# Side-chain chemistry of a nanobody against a transposase

This site on the transposase poses a mixed chemical problem: a binder must pair with an exposed strand, cover hydrophobic side chains flanked by charges, and accommodate an arginine on a neighboring loop.

Target sequence: MSKRHILKEVNAKSMCGMEIVVEQIFENIFEKNLASSEIQQNWLPLSKIVISDKVINLDQDNSFAHPRTGKVFKVLNS

Starting nanobody: QVQLVESGGGLVQAGDSLRLSCAASGRTVSKYDIAWFRQAPGKEREFVAAIDVEYGLRYYADSVRGRFTISKDNAKNTVNLRMNSLKSEDTAIYYCAAEKPGPDSGFFKPEKMDYWGQGTQVTVSS

Predicted structure:
Amino acid sequence: MSKRHILKEVNAKSMCGMEIVVEQIFENIFEKNLASSEIQQNWLPLSKIVISDKVINLDQDNSFAHPRTGKVFKVLNS
Amino acid sequence: QVQLVESGGGLVQAGDSLRLSCAASGRTVSKYDIAWFRQAPGKEREFVAAIDVEYGLRYYADSVRGRFTISKDNAKNTVNLRMNSLKSEDTAIYYCAAEKPGPDSGFFKPEKMDYWGQGTQVTVSS
Repeated sequence: MSKRHILKEVNAKSMCGMEIVVEQIFENIFEKNLASSEIQQNWLPLSKIVISDKVINLDQDNSFAHPRTGKVFKVLNS
Repeated sequence: QVQLVESGGGLVQAGDSLRLSCAASGRTVSKYDIAWFRQAPGKEREFVAAIDVEYGLRYYADSVRGRFTISKDNAKNTVNLRMNSLKSEDTAIYYCAAEKPGPDSGFFKPEKMDYWGQGTQVTVSS
């Protein structure tokens, strides 16, 4: 069975300009191009990040609160 | 009492890489949040990068994102700053600092740091 999810490091930014590196969950999408018979693999970001093995959901603004400080970070280019 | 000693500074050309190291006394790297700050002549000390002890998260100032990488080595009790693609505006004295983790930590404000190293000079010529 093909791997369905991976973690990729992404950057997130606070309002004050501080950036943090976190891991985001990406989902593997296999698509077959019927005209060429090629299978294309695409990785799509889910609205979920992982910090210390805990899954944290991103809100609709693609943001999360730091688990200790409560500071809000927005994931970049997700 | 925590002692921090920076090393690895020097004179380099724009575009070069340099690696700074912060040697800490005791088991400081496993017990404290560690941050790098820098101060250019006539300017305020500014945050560069940090690594927290609770989550191992890495933090960067916007001005160094993608160019600098912070890492730690618990066995050697050191924190390293790999600086790539250096620019003349990176010229500064670089300081290692430590902050005890707690409810008010994780903002990496210079006035909140508990311990400071003496600094190491980085000079980037064009």

All structures and binding effects described here come from computational prediction, not from experiment. Numbering is sequential along each chain, with no antibody scheme, and residues belong to the binder unless marked as the target's.

Initially, Arg58, Tyr60 and Asp62 pair backbone to backbone with target Val21, Glu19 and Gly17. Phe47, Tyr59 and Phe108 gather around target Met18, while CDR2 and CDR3 both reach target Arg68.

## 1. Ser105→Ala/Phe108→Leu

In CDR3, Ser105 hydrogen-bonds to target Arg68 and Phe108 rests against target Met18. The double swap is predicted to be very harmful, leaving no reliable binding pose. Losing either the hydroxyl or the aromatic ring could be responsible.

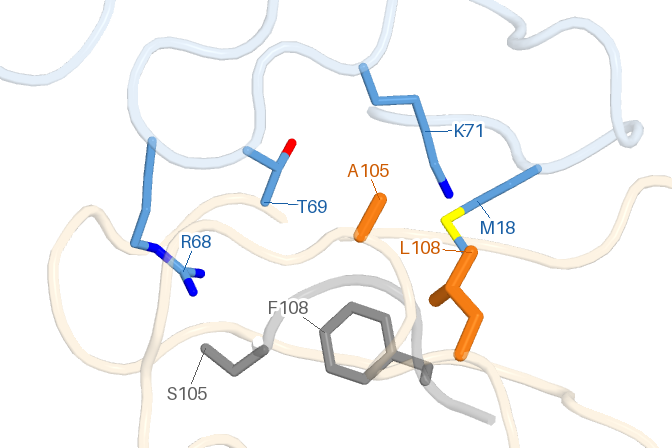
Ser105→Ala/Phe108→Leu overlaid on the earlier pose, with old side chains gray, new ones orange, and target Met18, Arg68, Thr69 and Lys71 blue. Each close-up shows one of several predicted models, with close polar atoms joined by dashes; the text counts only contacts that most of the models share.

## 2. Arg58→Leu/Ser105→Lys

Arg58 in CDR2 forms a salt bridge with target Glu9 besides its backbone pairing, and Ser105 bonds to target Arg68. This mutant is predicted to be severely harmful, and cannot be placed with confidence. Leucine cannot keep the salt bridge and lysine may repel the arginine, but the two effects are not separated.

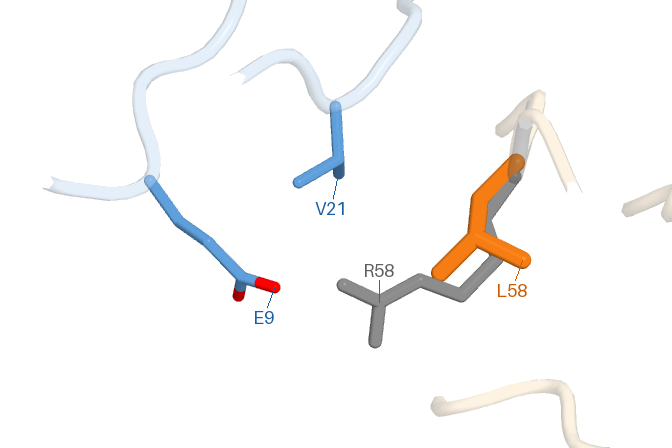
Arg58→Leu overlaid on the earlier pose, beside target Glu9 and Val21.

## 3. Leu57→Asn/Asp104→Gln

Leu57 in CDR2 lies against target Ile51, while Asp104 in CDR3 has no stable contact. The pair is predicted to be helpful, and the mutant becomes the best design so far.

Asn57 sits against target Ile20 and hydrogen-bonds to target His66, while Gln104 remains unengaged. The new polar bond is the likelier cause, although removing a negative charge at 104 may contribute.

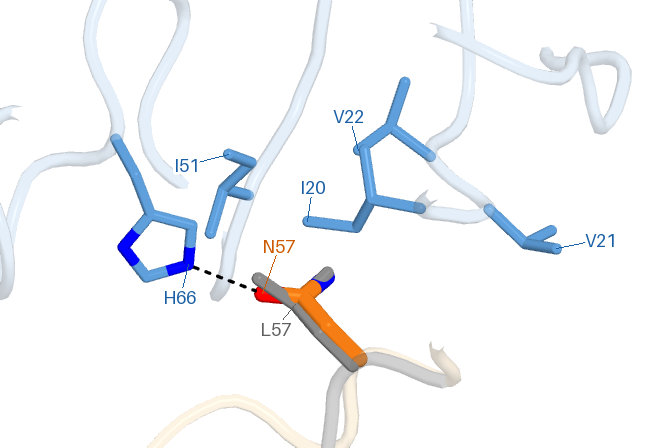
Leu57→Asn among target Ile20, Val21, Val22, Ile51 and His66.

## 4. Gly102→Thr/Pro103→Thr

In the current CDR3, Gly102 only grazes target Arg68 and Pro103 makes no lasting contact. Swapping both is predicted to be harmful.

The threonines brush target Arg68 and Thr69, and Ser105 gains a bond to that arginine. However, Arg58 loses its packing against target Val21, and Asp62 its backbone bond to target Gly17. An altered loop may shift how the binder sits.

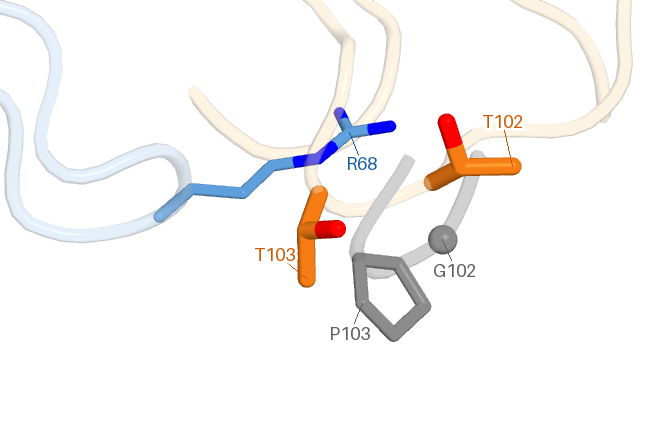
Gly102→Thr/Pro103→Thr near target Arg68.

## 5. Gly102→Thr/Ser105→Asp

Gly102 and Ser105 both lightly touch target Arg68, and the serine also skims target Thr69. Together the swaps are predicted to be very harmful. No dependable pose emerges, so offering the arginine an opposite charge is evidently not enough here.

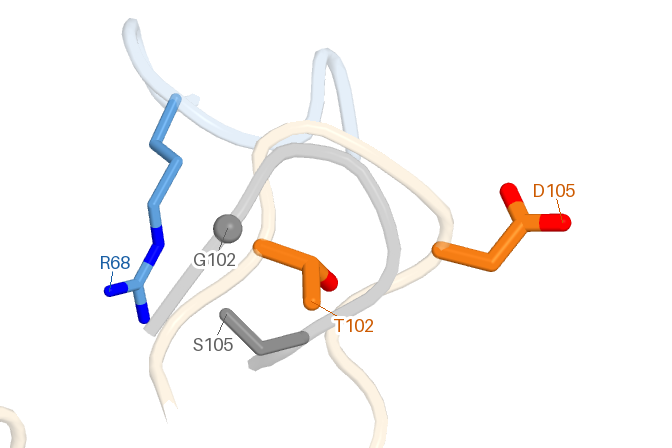
Gly102→Thr/Ser105→Asp overlaid on the earlier pose, near target Arg68.

## 6. Gly102→Thr

Gly102, at the fringe of target Arg68, now changes alone. The swap is predicted to be harmless, but brings no gain and is not kept.

Thr102 still grazes the arginine. Glu54 loses its salt bridge to it, and packing against target Ser52 and Val21 is reduced, so the contacts do not explain the unchanged outcome. The result points to Asp105, alone or in combination, as the problem in mutant 5.

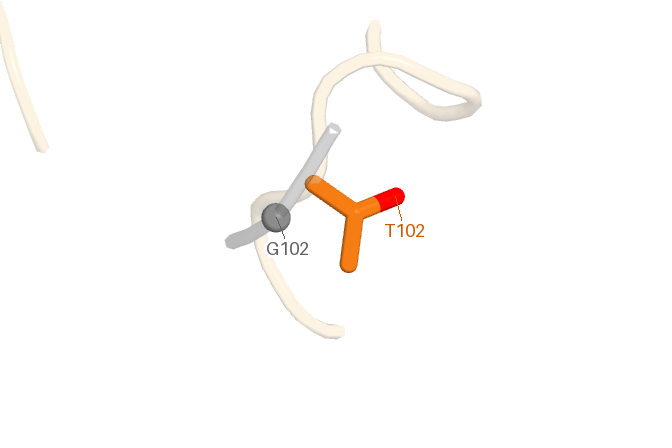
Gly102→Thr, with no target residue near enough to draw.

## 7. Phe108→Leu

Phe108 helps cover target Met18. Leucine in its place is predicted to be highly harmful, with no credible pose remaining. A broad aromatic face probably suits methionine better than a smaller branched side chain, and this swap could by itself account for mutant 1.

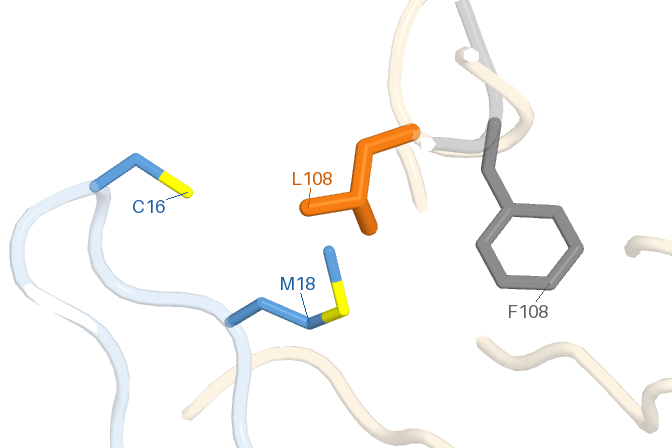
Phe108→Leu beside target Cys16 and Met18.

## 8. Pro103→Thr

Pro103 has no steady partner on the target. Replacing it alone is predicted to be harmful. Thr103 skims target Arg68 and the Gly102 backbone bonds to that arginine, but Asp62 loses its bond to target Gly17. Proline restricts the backbone, so it may serve to hold CDR3 in shape.

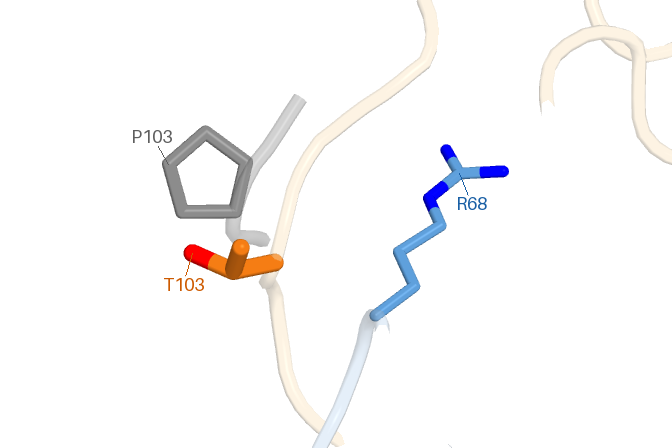
Pro103→Thr near target Arg68.

## 9. Ser105→Thr

Ser105 makes only glancing contact with target Arg68 and Thr69. Threonine is predicted to be helpful, and joins the best design so far. Thr105 hydrogen-bonds to target Arg68. It keeps the hydroxyl and adds a methyl branch, which may steady the residue in a bonding orientation.

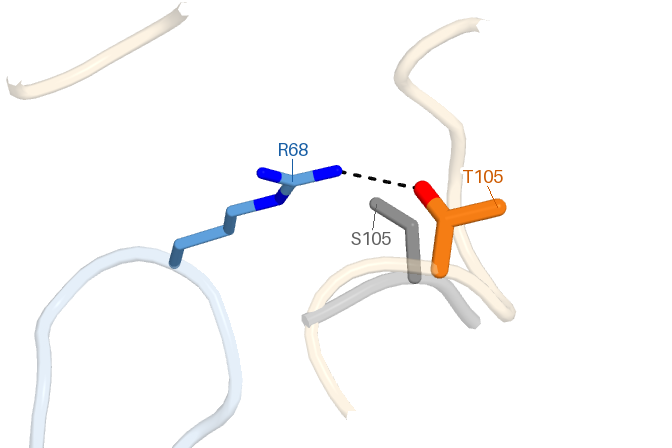
Ser105→Thr beside target Arg68.

## 10. Pro103→Thr

Pro103, still without a stable contact, is now swapped with Thr105 present. This is predicted to be very harmful, and no trustworthy pose results. A penalty in both backgrounds supports a structural role for the proline.

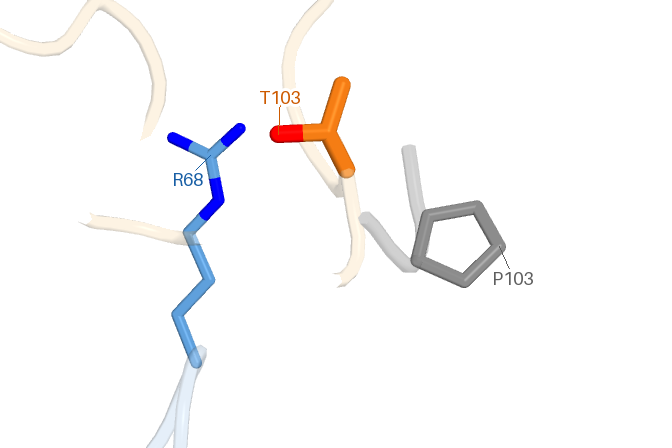
Pro103→Thr overlaid on the earlier pose, near target Arg68.

## 11. Gly102→Thr

Gly102 also brushes target Arg68 in the Thr105 design. Here the swap is predicted to be harmful. Thr102 adds no contact, while Thr105 loses its bond to target Arg68 and Asp62 its bond to target Gly17. Glycine's flexibility may matter more once the loop has the Thr105 bond to maintain.

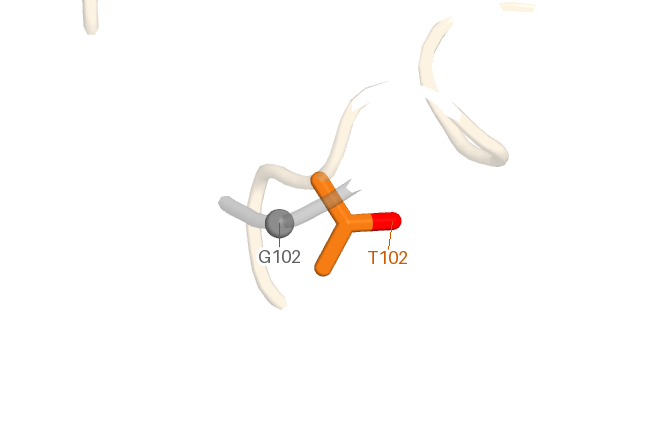
Gly102→Thr, with no target residue within drawing range.

## 12. Glu54→Ile

Glu54 in CDR2 forms a salt bridge with target Arg68. The swap to isoleucine is predicted to be helpful and is carried forward.

Ile54 lies against the arginine, and Asp52 now packs there too and takes over the salt bridge. The arginine thus seems to gain nonpolar cover while keeping a counter-charge. Asp62 loses its bond to target Gly17 here as well, so that loss alone is a poor explanation for earlier setbacks.

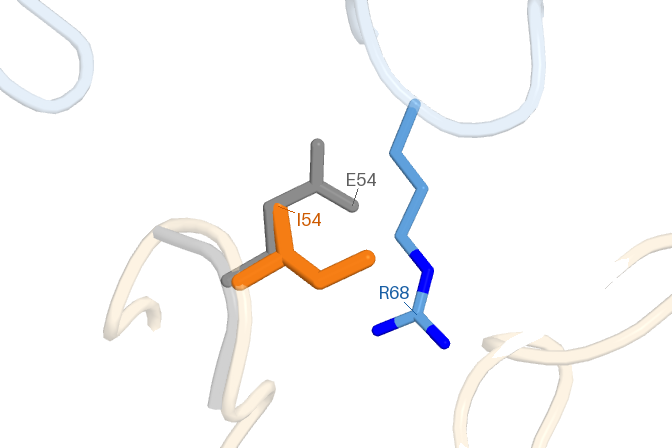
Glu54→Ile beside target Arg68.

## 13. Tyr55→Val/Phe107→His

Tyr55 in CDR2 spans target Ile51, His66, Pro67 and Arg68, and Phe107 in CDR3 leans on target Thr69. The combination is predicted to be strongly harmful, with no convincing pose. Valine is probably too small for the tyrosine's patch, though the more polar histidine may share the blame.

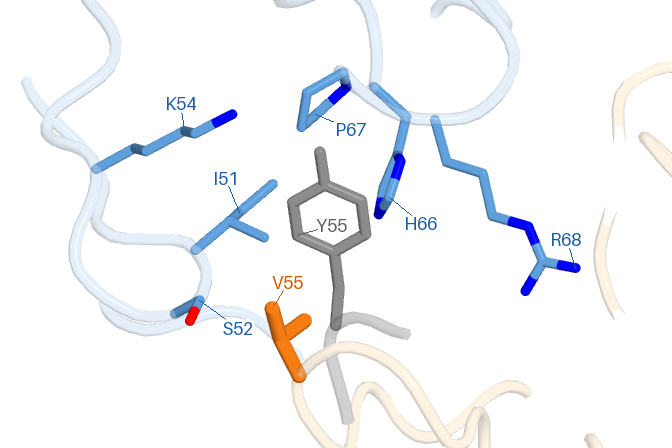
Tyr55→Val overlaid on the earlier pose, near target Ile51, His66, Pro67 and Arg68.

## 14. Asn57→Leu/Thr105→Asp

Asn57 now touches target Ile20 and hydrogen-bonds to target His66 and the backbone of target Val21. Thr105 bonds to target Arg68. Changing both is predicted to be very harmful, and the pose becomes uncertain.

Leucine cannot make the amide's bonds, but the starting design docks with it. Aspartate, shared with mutant 5, is therefore also suspect, although it is never tested alone.

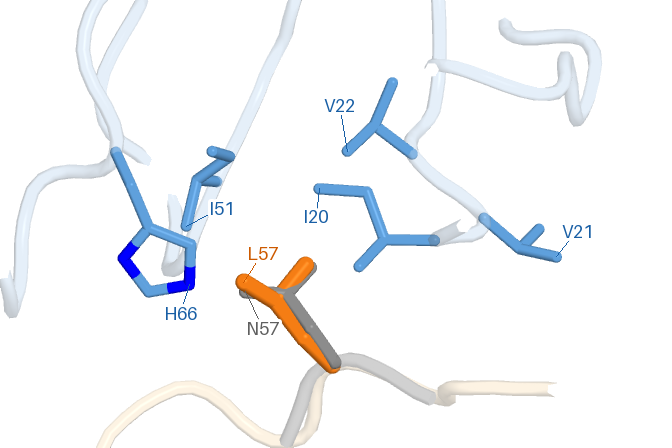
Asn57→Leu among target Ile20, Val21, Val22, Ile51 and His66.

## 15. Tyr55→Leu/Phe108→Leu

Tyr55 covers target Ile51 and the stretch from target His66 to Arg68, while Phe108 meets target Met18. The mutant is predicted to be severely harmful and has no reliable pose. Since Phe108→Leu is damaging alone, this says little about leucine at 55.

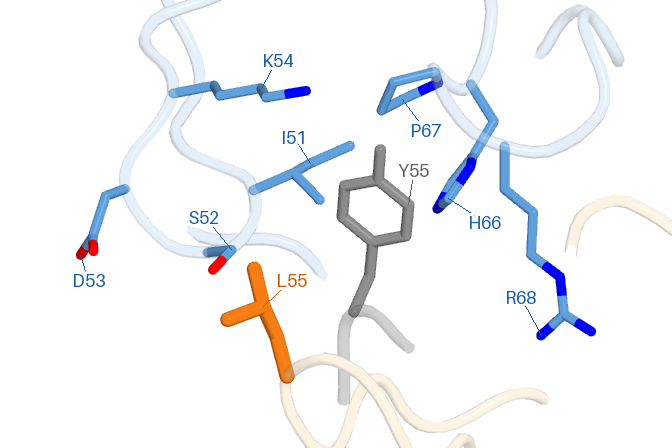
Tyr55→Leu overlaid on the earlier pose, near target Ile51, His66, Pro67 and Arg68.

## 16. Val53→Ala

Val53 in CDR2 only just reaches target Arg68. Trimming it to alanine is predicted to be very harmful. Ala53 has no steady contact, and Asp52 stops packing against the arginine. Valine may brace CDR2 so that its neighbors are positioned to meet the target.

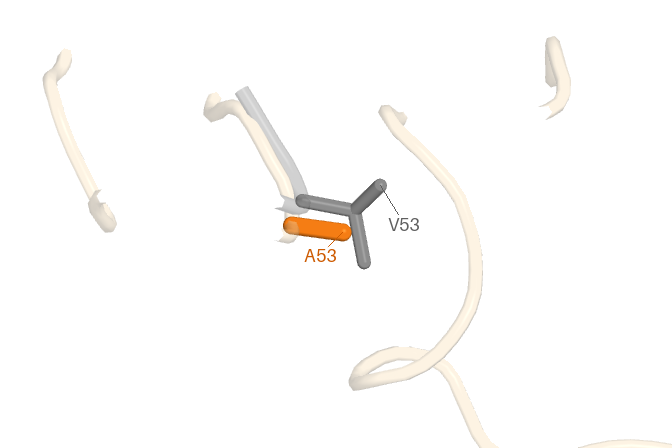
Val53→Ala, with no target residue close enough to show.

## 17. Val53→Trp/Ile54→Ser

Val53 grazes target Arg68 and Ile54 rests against it. These swaps are predicted to be highly harmful. Neither new residue holds a contact, Asp52 loses its packing against the arginine, and Asn57 loses its bond to target Val21. Bulk at 53 may distort the loop, lost nonpolar cover at 54 may be costly, or both.

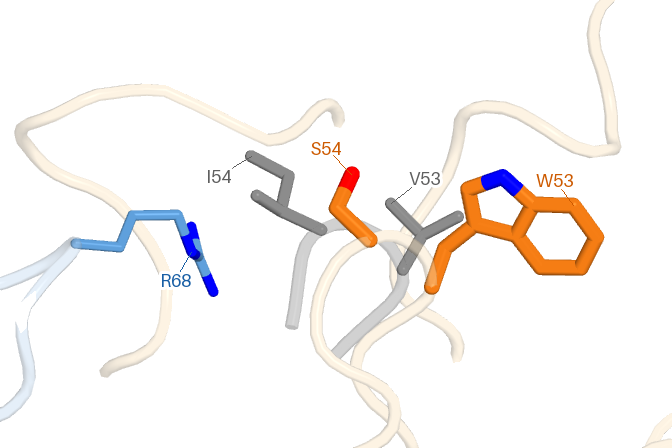
Val53→Trp/Ile54→Ser near target Arg68.

## 18. Tyr55→Ile

Tyr55, lying across target Ile51, His66, Pro67 and Arg68, now changes alone. Isoleucine is predicted to be very harmful, and the binder finds no dependable pose. Hydrophobicity alone appears insufficient, and the patch probably needs the reach and flat face of the ring.

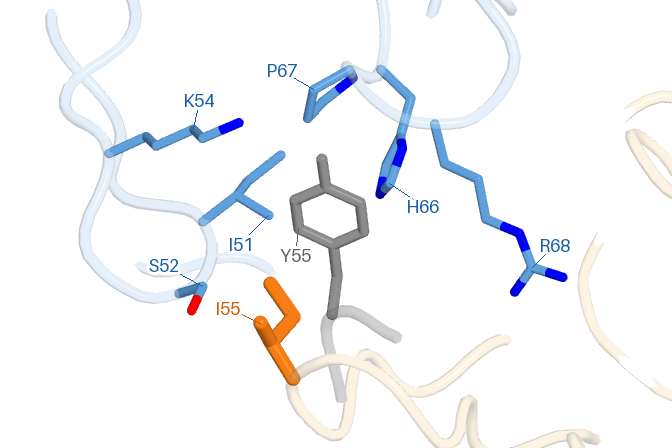
Tyr55→Ile overlaid on the earlier pose, near target Ile51, His66, Pro67 and Arg68.

## The resulting design and what the target wants

The best design overall is mutant 12, carrying Glu54→Ile/Leu57→Asn/Asp104→Gln/Ser105→Thr. It is predicted to be far better than the start, and its interface is modelled with confidence.

Final sequence: QVQLVESGGGLVQAGDSLRLSCAASGRTVSKYDIAWFRQAPGKEREFVAAIDVIYGNRYYADSVRGRFTISKDNAKNTVNLRMNSLKSEDTAIYYCAAEKPGPQTGFFKPEKMDYWGQGTQVTVSS

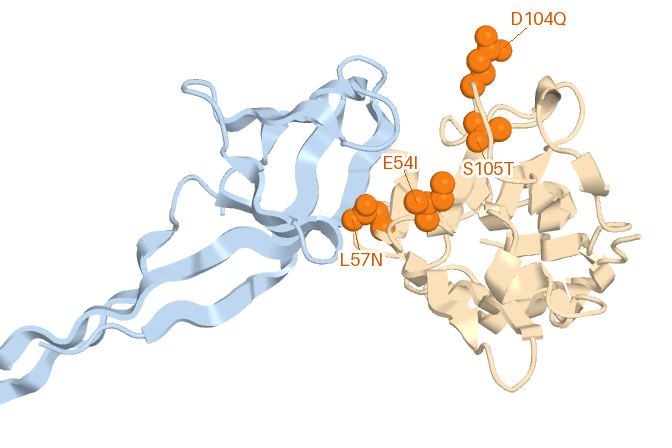
The final complex, with the target pale blue, the binder pale orange and side chains that differ from the start as orange spheres.

The predictions favor aromatic rings at two places: Tyr55 across target Ile51 and His66 to Arg68, and Phe108 on target Met18, which Phe47 and Tyr59 also cover. Along the target strand, the favored design pairs backbones through Arg58 and Tyr60 and adds hydrogen bonds from a small amide at 57. Arg58, Asp62 and Arg65 form salt bridges with target Glu9, Lys13 and Glu19, though none is tested alone.

Around target Arg68, the predictions favor mixed chemistry: counter-charges from Asp33 and Asp52, nonpolar cover from Ile54, and a hydrogen bond from Thr105. They also favor keeping Val53, Pro103 and, alongside Thr105, Gly102, which hardly touch the target but probably shape the loops. They argue against trading the rings at 55 and 108 for branched aliphatic side chains and, on the weaker evidence of double swaps, against either charge at 105.